# Side-chain replacements in a minibinder against a Myrtoideae TIR domain-containing protein

Target, a TIR domain-containing protein from Myrtoideae: MSSSSSSSSSSSEEKWPFDVFINFRGEDVRSGFVADLHRCLSRGGINAYIDSEDLRRGDEISPALMKAIEESRIAVLVFSEDYASSRWCLDELVKVMECRRLKGQRVLPVFYKVEPGEIRGLRRRYGDTLARHEENLGQDPERVDKWRQALIGAANLSGWHYIDAQSQ

Starting minibinder: MKSKFSQLFEKAYKKMKNGEKLTEKDQLVLIEVIAILLKELIEELDDDIDFEEAAELMQSNPEAFYKKYGPKIEEAGKKKAKQ

Co-folded model of the target and the binder:
């Protein structure tokens, strides 16, 4: 029933279009790194879209989320320890990397307590989690292959290594 | 460059490179460098900015990155605050 033709009820704190889209796993980083980054950006007048897991239902990217990804000027990918456990994060990642390939969208990976080599090589937790997804999804190997390709592609981009305690 | 922020950043960055535990203040200072990169690109303060080159500089030499980009952002922010 949001049918009002003049429903310029663009609401509250959301200013469309967004400058930055932030892709992240909420359980790992929402209350810490991402909240702090968002706060820093807001102080500078930068409008960032932060997706809420609580509002997502089903496996498909909503039209609003799709628009946020496609129209943002920069996509920030926050790779955390359990990032790959979220199929929503992985689906968003695939869309972000598609936008980079097709439209030249700017993408900045943040390797938050995770070495890029673990992602690039699909080792340890990232590899194990993808294998688990493959088992759980049954006969949808194309979807998992897209996730794999997107992870490798993103790990090869220049980005920020946050808290590199595992030393390279 | 000897600003207070620059001194805090150098301390936090050394701790991160050495694998030392970071305080919340250390983490905020490091996050600000990421925010500087994003602000520079979004505000289009200089049409010559190459995203890939800026991201690479931030990754390989954050101190040089801050020296190159930090003052422009700080200057713009101060002008807005005076308005």
């Amino acid at each position: 029933m949001s049918s009002s033709s003049s429903s310029s009820s663009s609401s509250s704190e959301e200013k469309w279009p967004f400058d930055v889209f932030i892709n992240f796993r909420g359980e790992d980083v929402r209350s810490g790194f991402v909240a702090d980054l968002h706060r820093c950006l807001s102080r500078g007048g930068i409008n960032a879209y932060i997706d809420s897991e609580d509002l997502r239902r089903g496996d498909e990217i909503s039209p609003a989320l799709m628009k946020a990804i496609e129209e943002s000027r920069i996509a920030v990918l926050v790779f955390s320890e359990d990032y790959a456990s979220s199929r929503w994060c992985l689906d968003e990642l695939v869309k972000v990397m598609e936008c980079r390939r097709l439209k030249g969208q700017r993408v900045l990976p943040v390797f938050y307590k995770v070495e890029p080599g673990e992602i690039r090589g699909l080792r340890r937790r990232y590899g194990d989690t993808l294998a688990r997804h493959e088992e759980n999804l049954g006969q949808d190997p194309e979807r998992v292959d897209k996730w794999r390709q997107a992870l490798i592609g993103a790990a090869n981009l220049s980005g920020w290594h946050y808290i590199d305690a595992q030393s390279q | 460059m000897k600003s207070k922020f620059s001194q805090l950043f150098e301390k936090a960055y050394k701790k991160m490179k050495n694998g030392e535990k970071l305080t919340e203040k250390d983490q905020l200072v490091l996050i600000e460098v990421i925010a500087i990169l994003l602000k520079e690109l979004i505000e289009e303060l200089d049409d010559d900015i190459d995203f890939e080159e800026a991201a690479e500089l931030m990754q390989s030499n954050p101190e040089a990155f801050y020296k190159k980009y930090g003052p422009k952002i700080e200057e713009a922010g101060k002008k807005k605050a005076k308005q």

All structures and outcomes here were computed by modelling, and none was measured in an experiment.

## I42S

Predicted binding was weaker with I42S than for the starting design, the first parent. Ile42, in the binder's second helix, had rested against target Asp19, Ile46 and Ile74, with a backbone hydrogen bond to Arg73. Serine only grazed these residues. Binder Leu45 picked up target Arg73, but that apparently could not make up for trading a large nonpolar side chain for a small polar one.

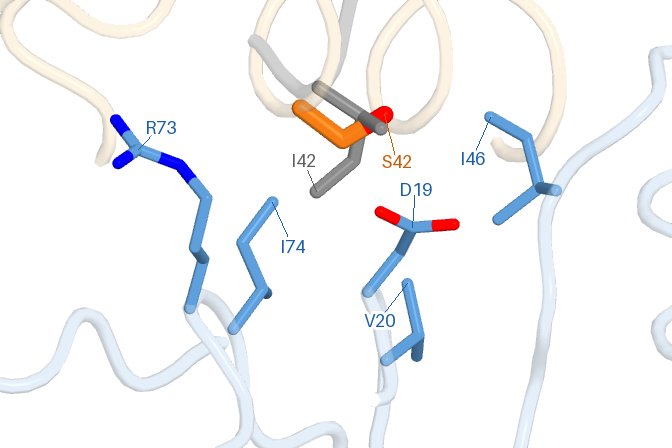
I42S beside target Asp19, Ile46, Arg73 and Ile74, with the old side chain in gray, the new one in orange and target residues in blue. In every panel, a dashed line is a polar contact in that particular model; the text goes by what most predictions agree on, which may be fewer bonds.

## F51I

F51I was predicted to be neutral, and the parent stayed. Phe51, in the third helix, had covered target Ile74, Arg106, Val107 and Leu108. Isoleucine kept only Ile74 and Leu108, which suggested that hydrophobic contact mattered more here than the full reach of the ring.

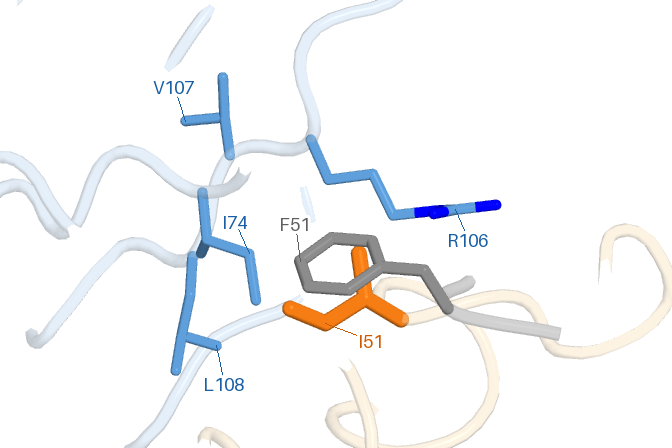
F51I with target Ile74, Arg106, Val107 and Leu108.

## M58L

Replacing Met58 with leucine left predicted binding about the same, and M58L was not kept. Both side chains lay against target Trp160 from the third helix, so one medium-sized hydrophobic residue seemed able to stand in for the other.

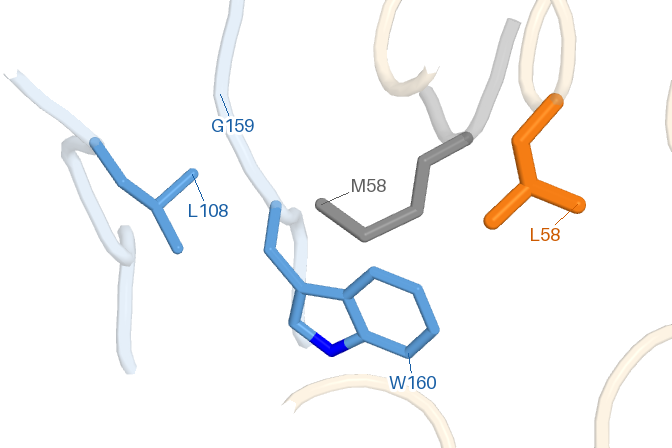
M58L with target Leu108, Gly159 and Trp160.

## A35I

The A35I design was predicted to bind about as well as the parent and was set aside. Ala35, in the second helix, had touched target Cys40 and Leu41, whereas isoleucine met target Leu41 and Ile46. The binder also settled differently, with its Ile31 leaving target Asp36 and Leu37 for Trp160. That repositioning may have been how the extra bulk was accommodated.

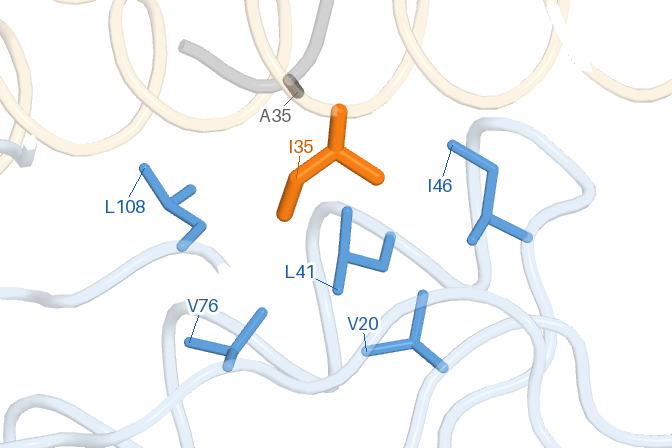
A35I with target Val20, Leu41, Ile46, Val76 and Leu108, the old binder overlaid on the new pose.

## I34M

I34M also came out neutral in the prediction and was not adopted. Ile34, in the second helix, had contacted target Phe33 and Trp160. Methionine kept Trp160 and exchanged Phe33 for Leu37, Val76 and Val110. There was evidently more hydrophobic surface within reach, although touching it with a flexible chain brought no net gain.

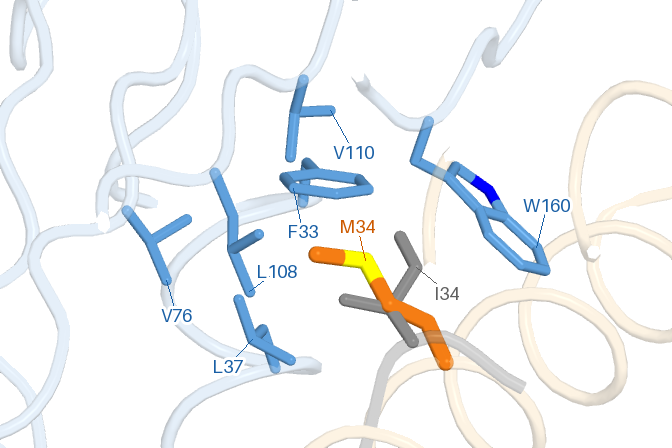
I34M with target Phe33, Leu37, Val76, Val110 and Trp160.

## I42P

Proline at position 42 was predicted to be deleterious. The isoleucine's contacts with target Asp19, Ile46, Arg73 and Ile74 disappeared, leaving a faint brush with Arg106, and the binder moved on the target. Proline cannot donate a backbone hydrogen bond, so I42P may have strained the helix as well as removing the packing that serine had also lost.

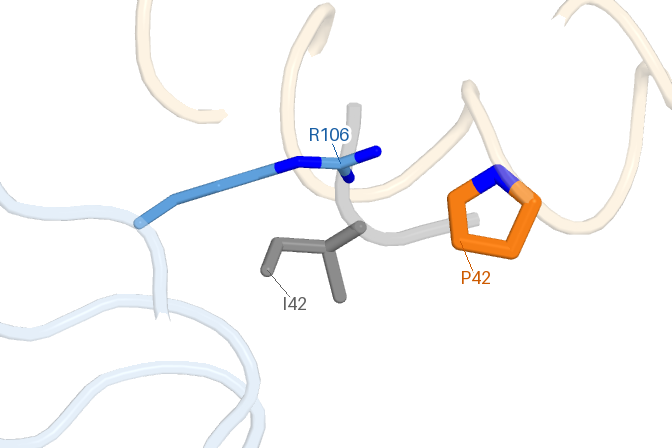
I42P with target Arg106, the old binder overlaid on the new pose.

## I31M

With I31M, predicted binding was weaker. Methionine touched the same target residues from the second helix as isoleucine had, namely Phe33, Asp36 and Leu37, so its own contacts did not explain the drop. Elsewhere, binder Phe51 lost target Ile74, and binder Gln59 lost a hydrogen bond to the backbone of target Gly159. The compact, branched isoleucine may have seated the helix better.

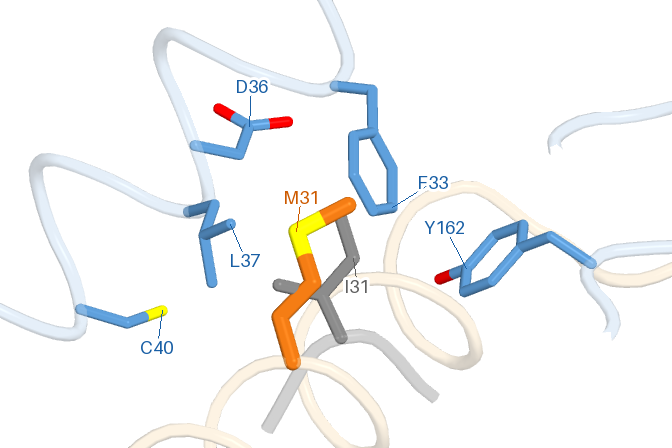
I31M with target Phe33, Asp36, Leu37, Cys40 and Tyr162.

## L41Y

L41Y made no clear difference to predicted binding, so leucine stayed. Binder Leu41, in the second helix, had leaned on target Ile74. Tyrosine instead lay against target Arg106 and hydrogen-bonded to it, while binder Ile42 also lost Ile74. The polar gain and the hydrophobic losses may have roughly cancelled.

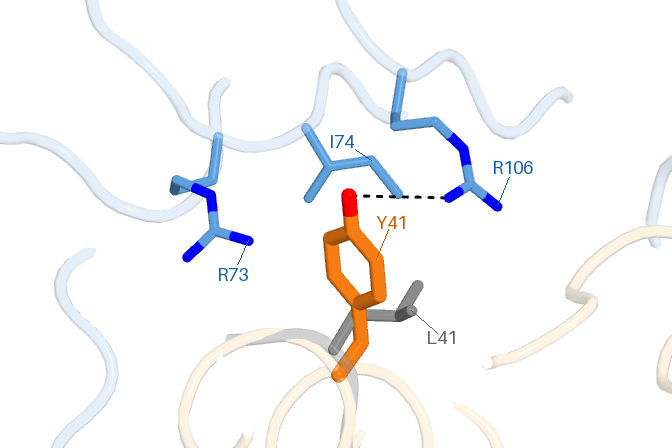
L41Y with target Arg73, Ile74 and Arg106.

## M16S

M16S was predicted to be neutral and was not carried forward. Met16, in the first helix, had lain across target His161, Tyr162 and Ile163, which serine hardly reached. The methionine's packing on this stretch therefore seemed to contribute little.

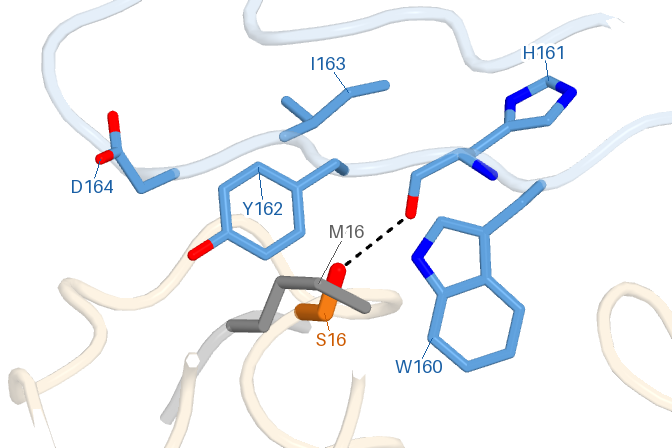
M16S with target His161, Tyr162 and Ile163.

## E52D

Predicted binding was stronger with E52D, and this design became the parent. Glu52, in the third helix, had formed a salt bridge with target Arg100, but the shorter aspartate made only marginal contact.

The second helix changed its contacts too. Binder Asp46 gained a salt bridge with target Arg73, binder Leu45 met target Arg106, and binder Leu38 reached target Leu108. Binder Leu41 lost target Ile74, and Ile42 lost its backbone hydrogen bond. The benefit may have come from this rearrangement, since the aspartate itself gained nothing.

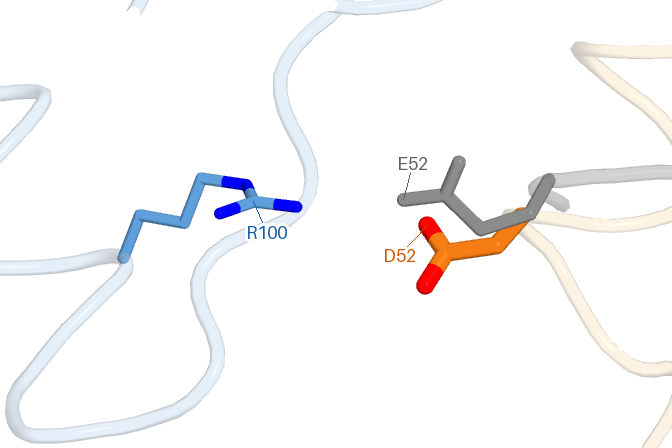
E52D with target Arg100.

## F51Y

On the new parent, F51Y was predicted to be deleterious. Phenylalanine had contacted target Ile74, Arg106 and Val107, while tyrosine retained only Arg106. The added hydroxyl probably suited the nonpolar patch poorly, and the ring gave up the Ile74 contact that isoleucine had preserved. Binder Lys80 also came near target Arg43, a potentially repulsive pairing.

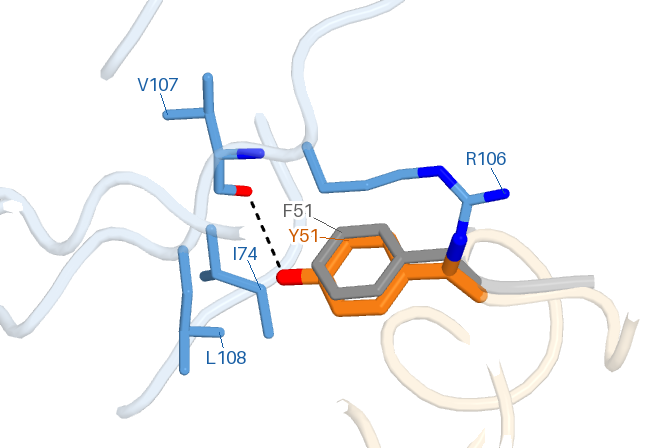
F51Y with target Ile74, Arg106, Val107 and Leu108.

## I31K

The I31K design had much weaker predicted binding. In this parent, Ile31 touched target Phe33, Asp36, Leu37 and Tyr162. Lysine formed a salt bridge with Asp36 but lost Leu37, and the bridge between binder Asp46 and target Arg73 also went. Holding a charge among largely nonpolar neighbors probably cost more than the new pairing returned. As with methionine, a long flexible chain was a poor substitute for isoleucine.

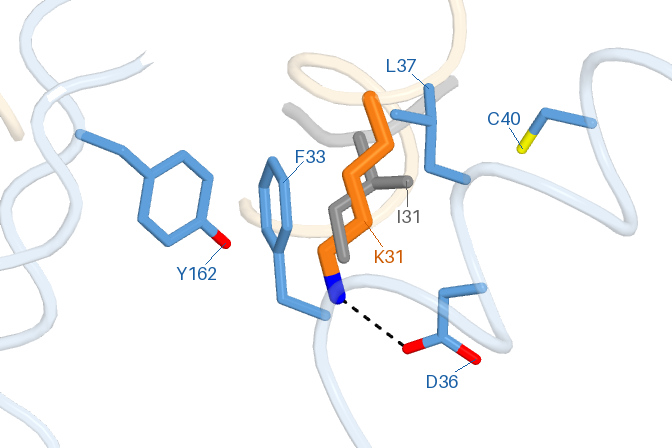
I31K with target Phe33, Asp36, Leu37 and Tyr162.

## E40I

E40I was predicted to be beneficial and joined E52D in the parent. Neither glutamate nor isoleucine at this second-helix position made consistent contact with the target, so the effect was presumably indirect. Binder Tyr13 gained target Trp160, binder Gln27 lay against target Tyr162, and binder Gln59 hydrogen-bonded to target His161, while Leu38 lost target Leu108. A change in the binder's own packing could account for this, but the contacts did not establish a cause.

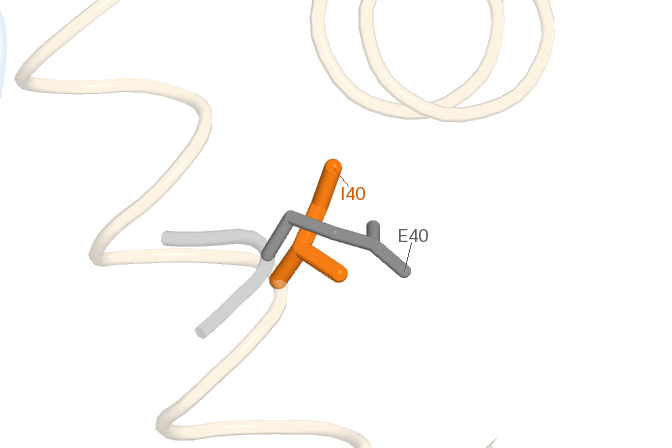
E40I, with no target residue close enough to be drawn.

## A35M

A35M weakened predicted binding sharply. Methionine touched target Cys40 and Leu41 just as alanine had, so the contacts offered no direct explanation. Crowding was one possibility: isoleucine had been tolerated alongside a change in pose, whereas the longer methionine still faced the residues that a methyl group already reached.

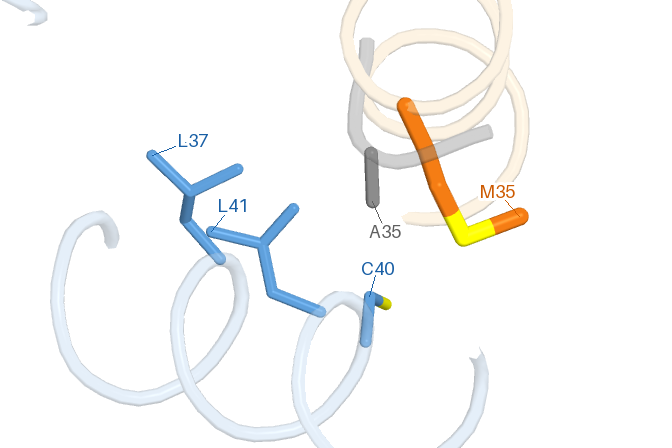
A35M with target Leu37, Cys40 and Leu41.

## K21V

Predicted binding was weaker with K21V. Lys21, in a binder loop, had only skimmed target Ala165, and valine made no lasting contact. So slight a loss hardly explained the result. Binder Tyr13 also left target Trp160, hinting that the branched valine affected how the loop positioned the first helix.

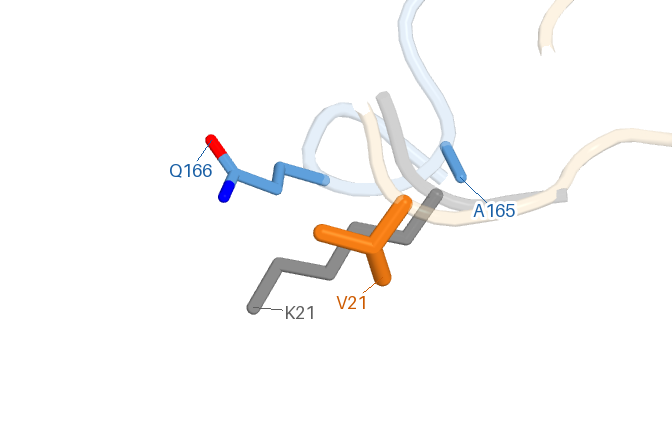
K21V with target Ala165 and Gln166.

## F51Q

Glutamine at position 51 was predicted to be deleterious. In the F51Q design it lay along target Arg106 and hydrogen-bonded both to that residue and to the Val107 backbone, but it lost the phenylalanine's packing against Ile74, Val107 and Leu108. Taken with the isoleucine and tyrosine results, this suggested that the site needed a nonpolar side chain that stayed on Ile74.

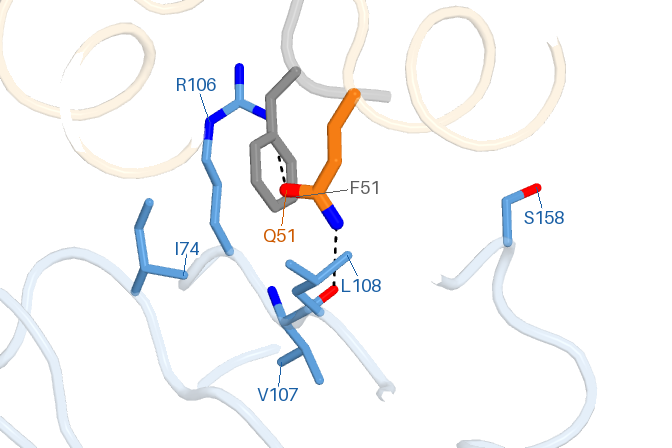
F51Q with target Ile74, Arg106, Val107 and Leu108.

## I42V

Even the conservative I42V gave weaker predicted binding. Valine kept target Asp19, Ile46 and Ile74 and restored the backbone hydrogen bond to Arg73, so no lost partner accounted for the result. Being one carbon smaller, it may have filled the space less completely, in keeping with serine and proline, which were also smaller than isoleucine.

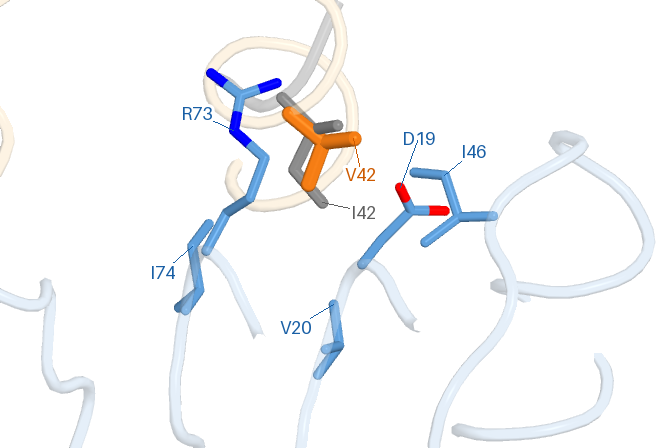
I42V with target Asp19, Val20, Ile46, Arg73 and Ile74.

## I34F

Predicted binding was stronger with I34F, and the replacement was kept. Where isoleucine had touched target Phe33 and Trp160, phenylalanine reached Leu37, Leu108, Val110 and Trp160. Binder Ile42 also gained target Val20 and binder Pro62 met target Trp160, although Leu38 lost target Ile74 and Gln59 lost its hydrogen bond to target His161.

Methionine had reached some of the same surface without benefit, albeit in an earlier parent. The broad, rigid ring probably filled this hydrophobic space better.

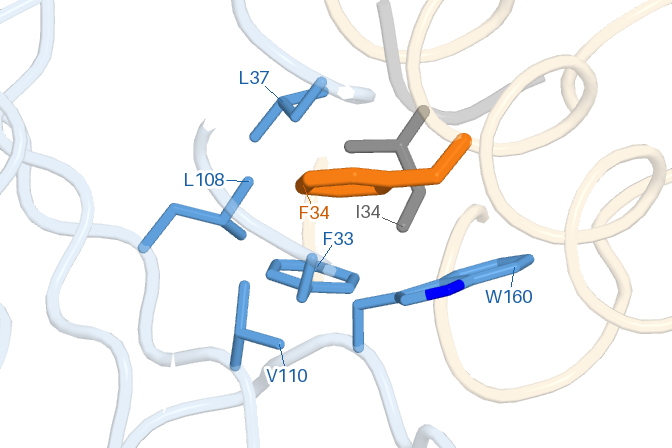
I34F with target Phe33, Leu37, Leu108, Val110 and Trp160.

## What the predictions favor for this target

The best design overall was I34F/E40I/E52D. Its predicted binding was much stronger than that of the starting design, and its interface was modelled with confidence.

Final minibinder: MKSKFSQLFEKAYKKMKNGEKLTEKDQLVLIEVFAILLKILIEELDDDIDFDEAAELMQSNPEAFYKKYGPKIEEAGKKKAKQ

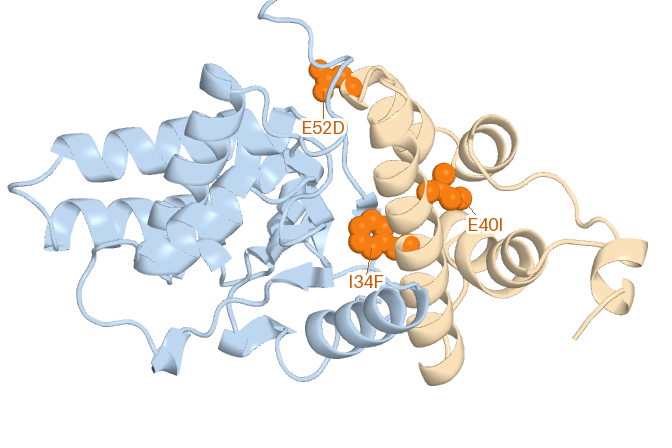
The final complex, with the target in pale blue, the binder in pale orange and the side chains changed by I34F/E40I/E52D as orange spheres.

The predictions favored a well-fitted hydrophobic face on the binder's second helix. Position 31 did best with isoleucine against target Phe33, Asp36 and Leu37, and position 34 with phenylalanine among target Leu37, Leu108, Val110 and Trp160. Alanine was sufficient at 35, facing target Cys40 and Leu41, while position 42 needed the full bulk of isoleucine against target Ile46 and Ile74. On the third helix, position 51 called for a nonpolar side chain on target Ile74, either phenylalanine or isoleucine.

Binder positions 16, 41 and 58 each tolerated the replacement tried. Ile40, Asp52 and Lys21 were preferred despite little or no direct target contact, so their advantages may depend on this particular scaffold.

The predictions argued against smaller residues at 42, methionine at 31 or 35, lysine at 31, polar groups at 51 and valine at 21. Above all, they favored keeping nonpolar packing intact: at 31, 41 and 51, trading it for a salt bridge or hydrogen bond never strengthened predicted binding.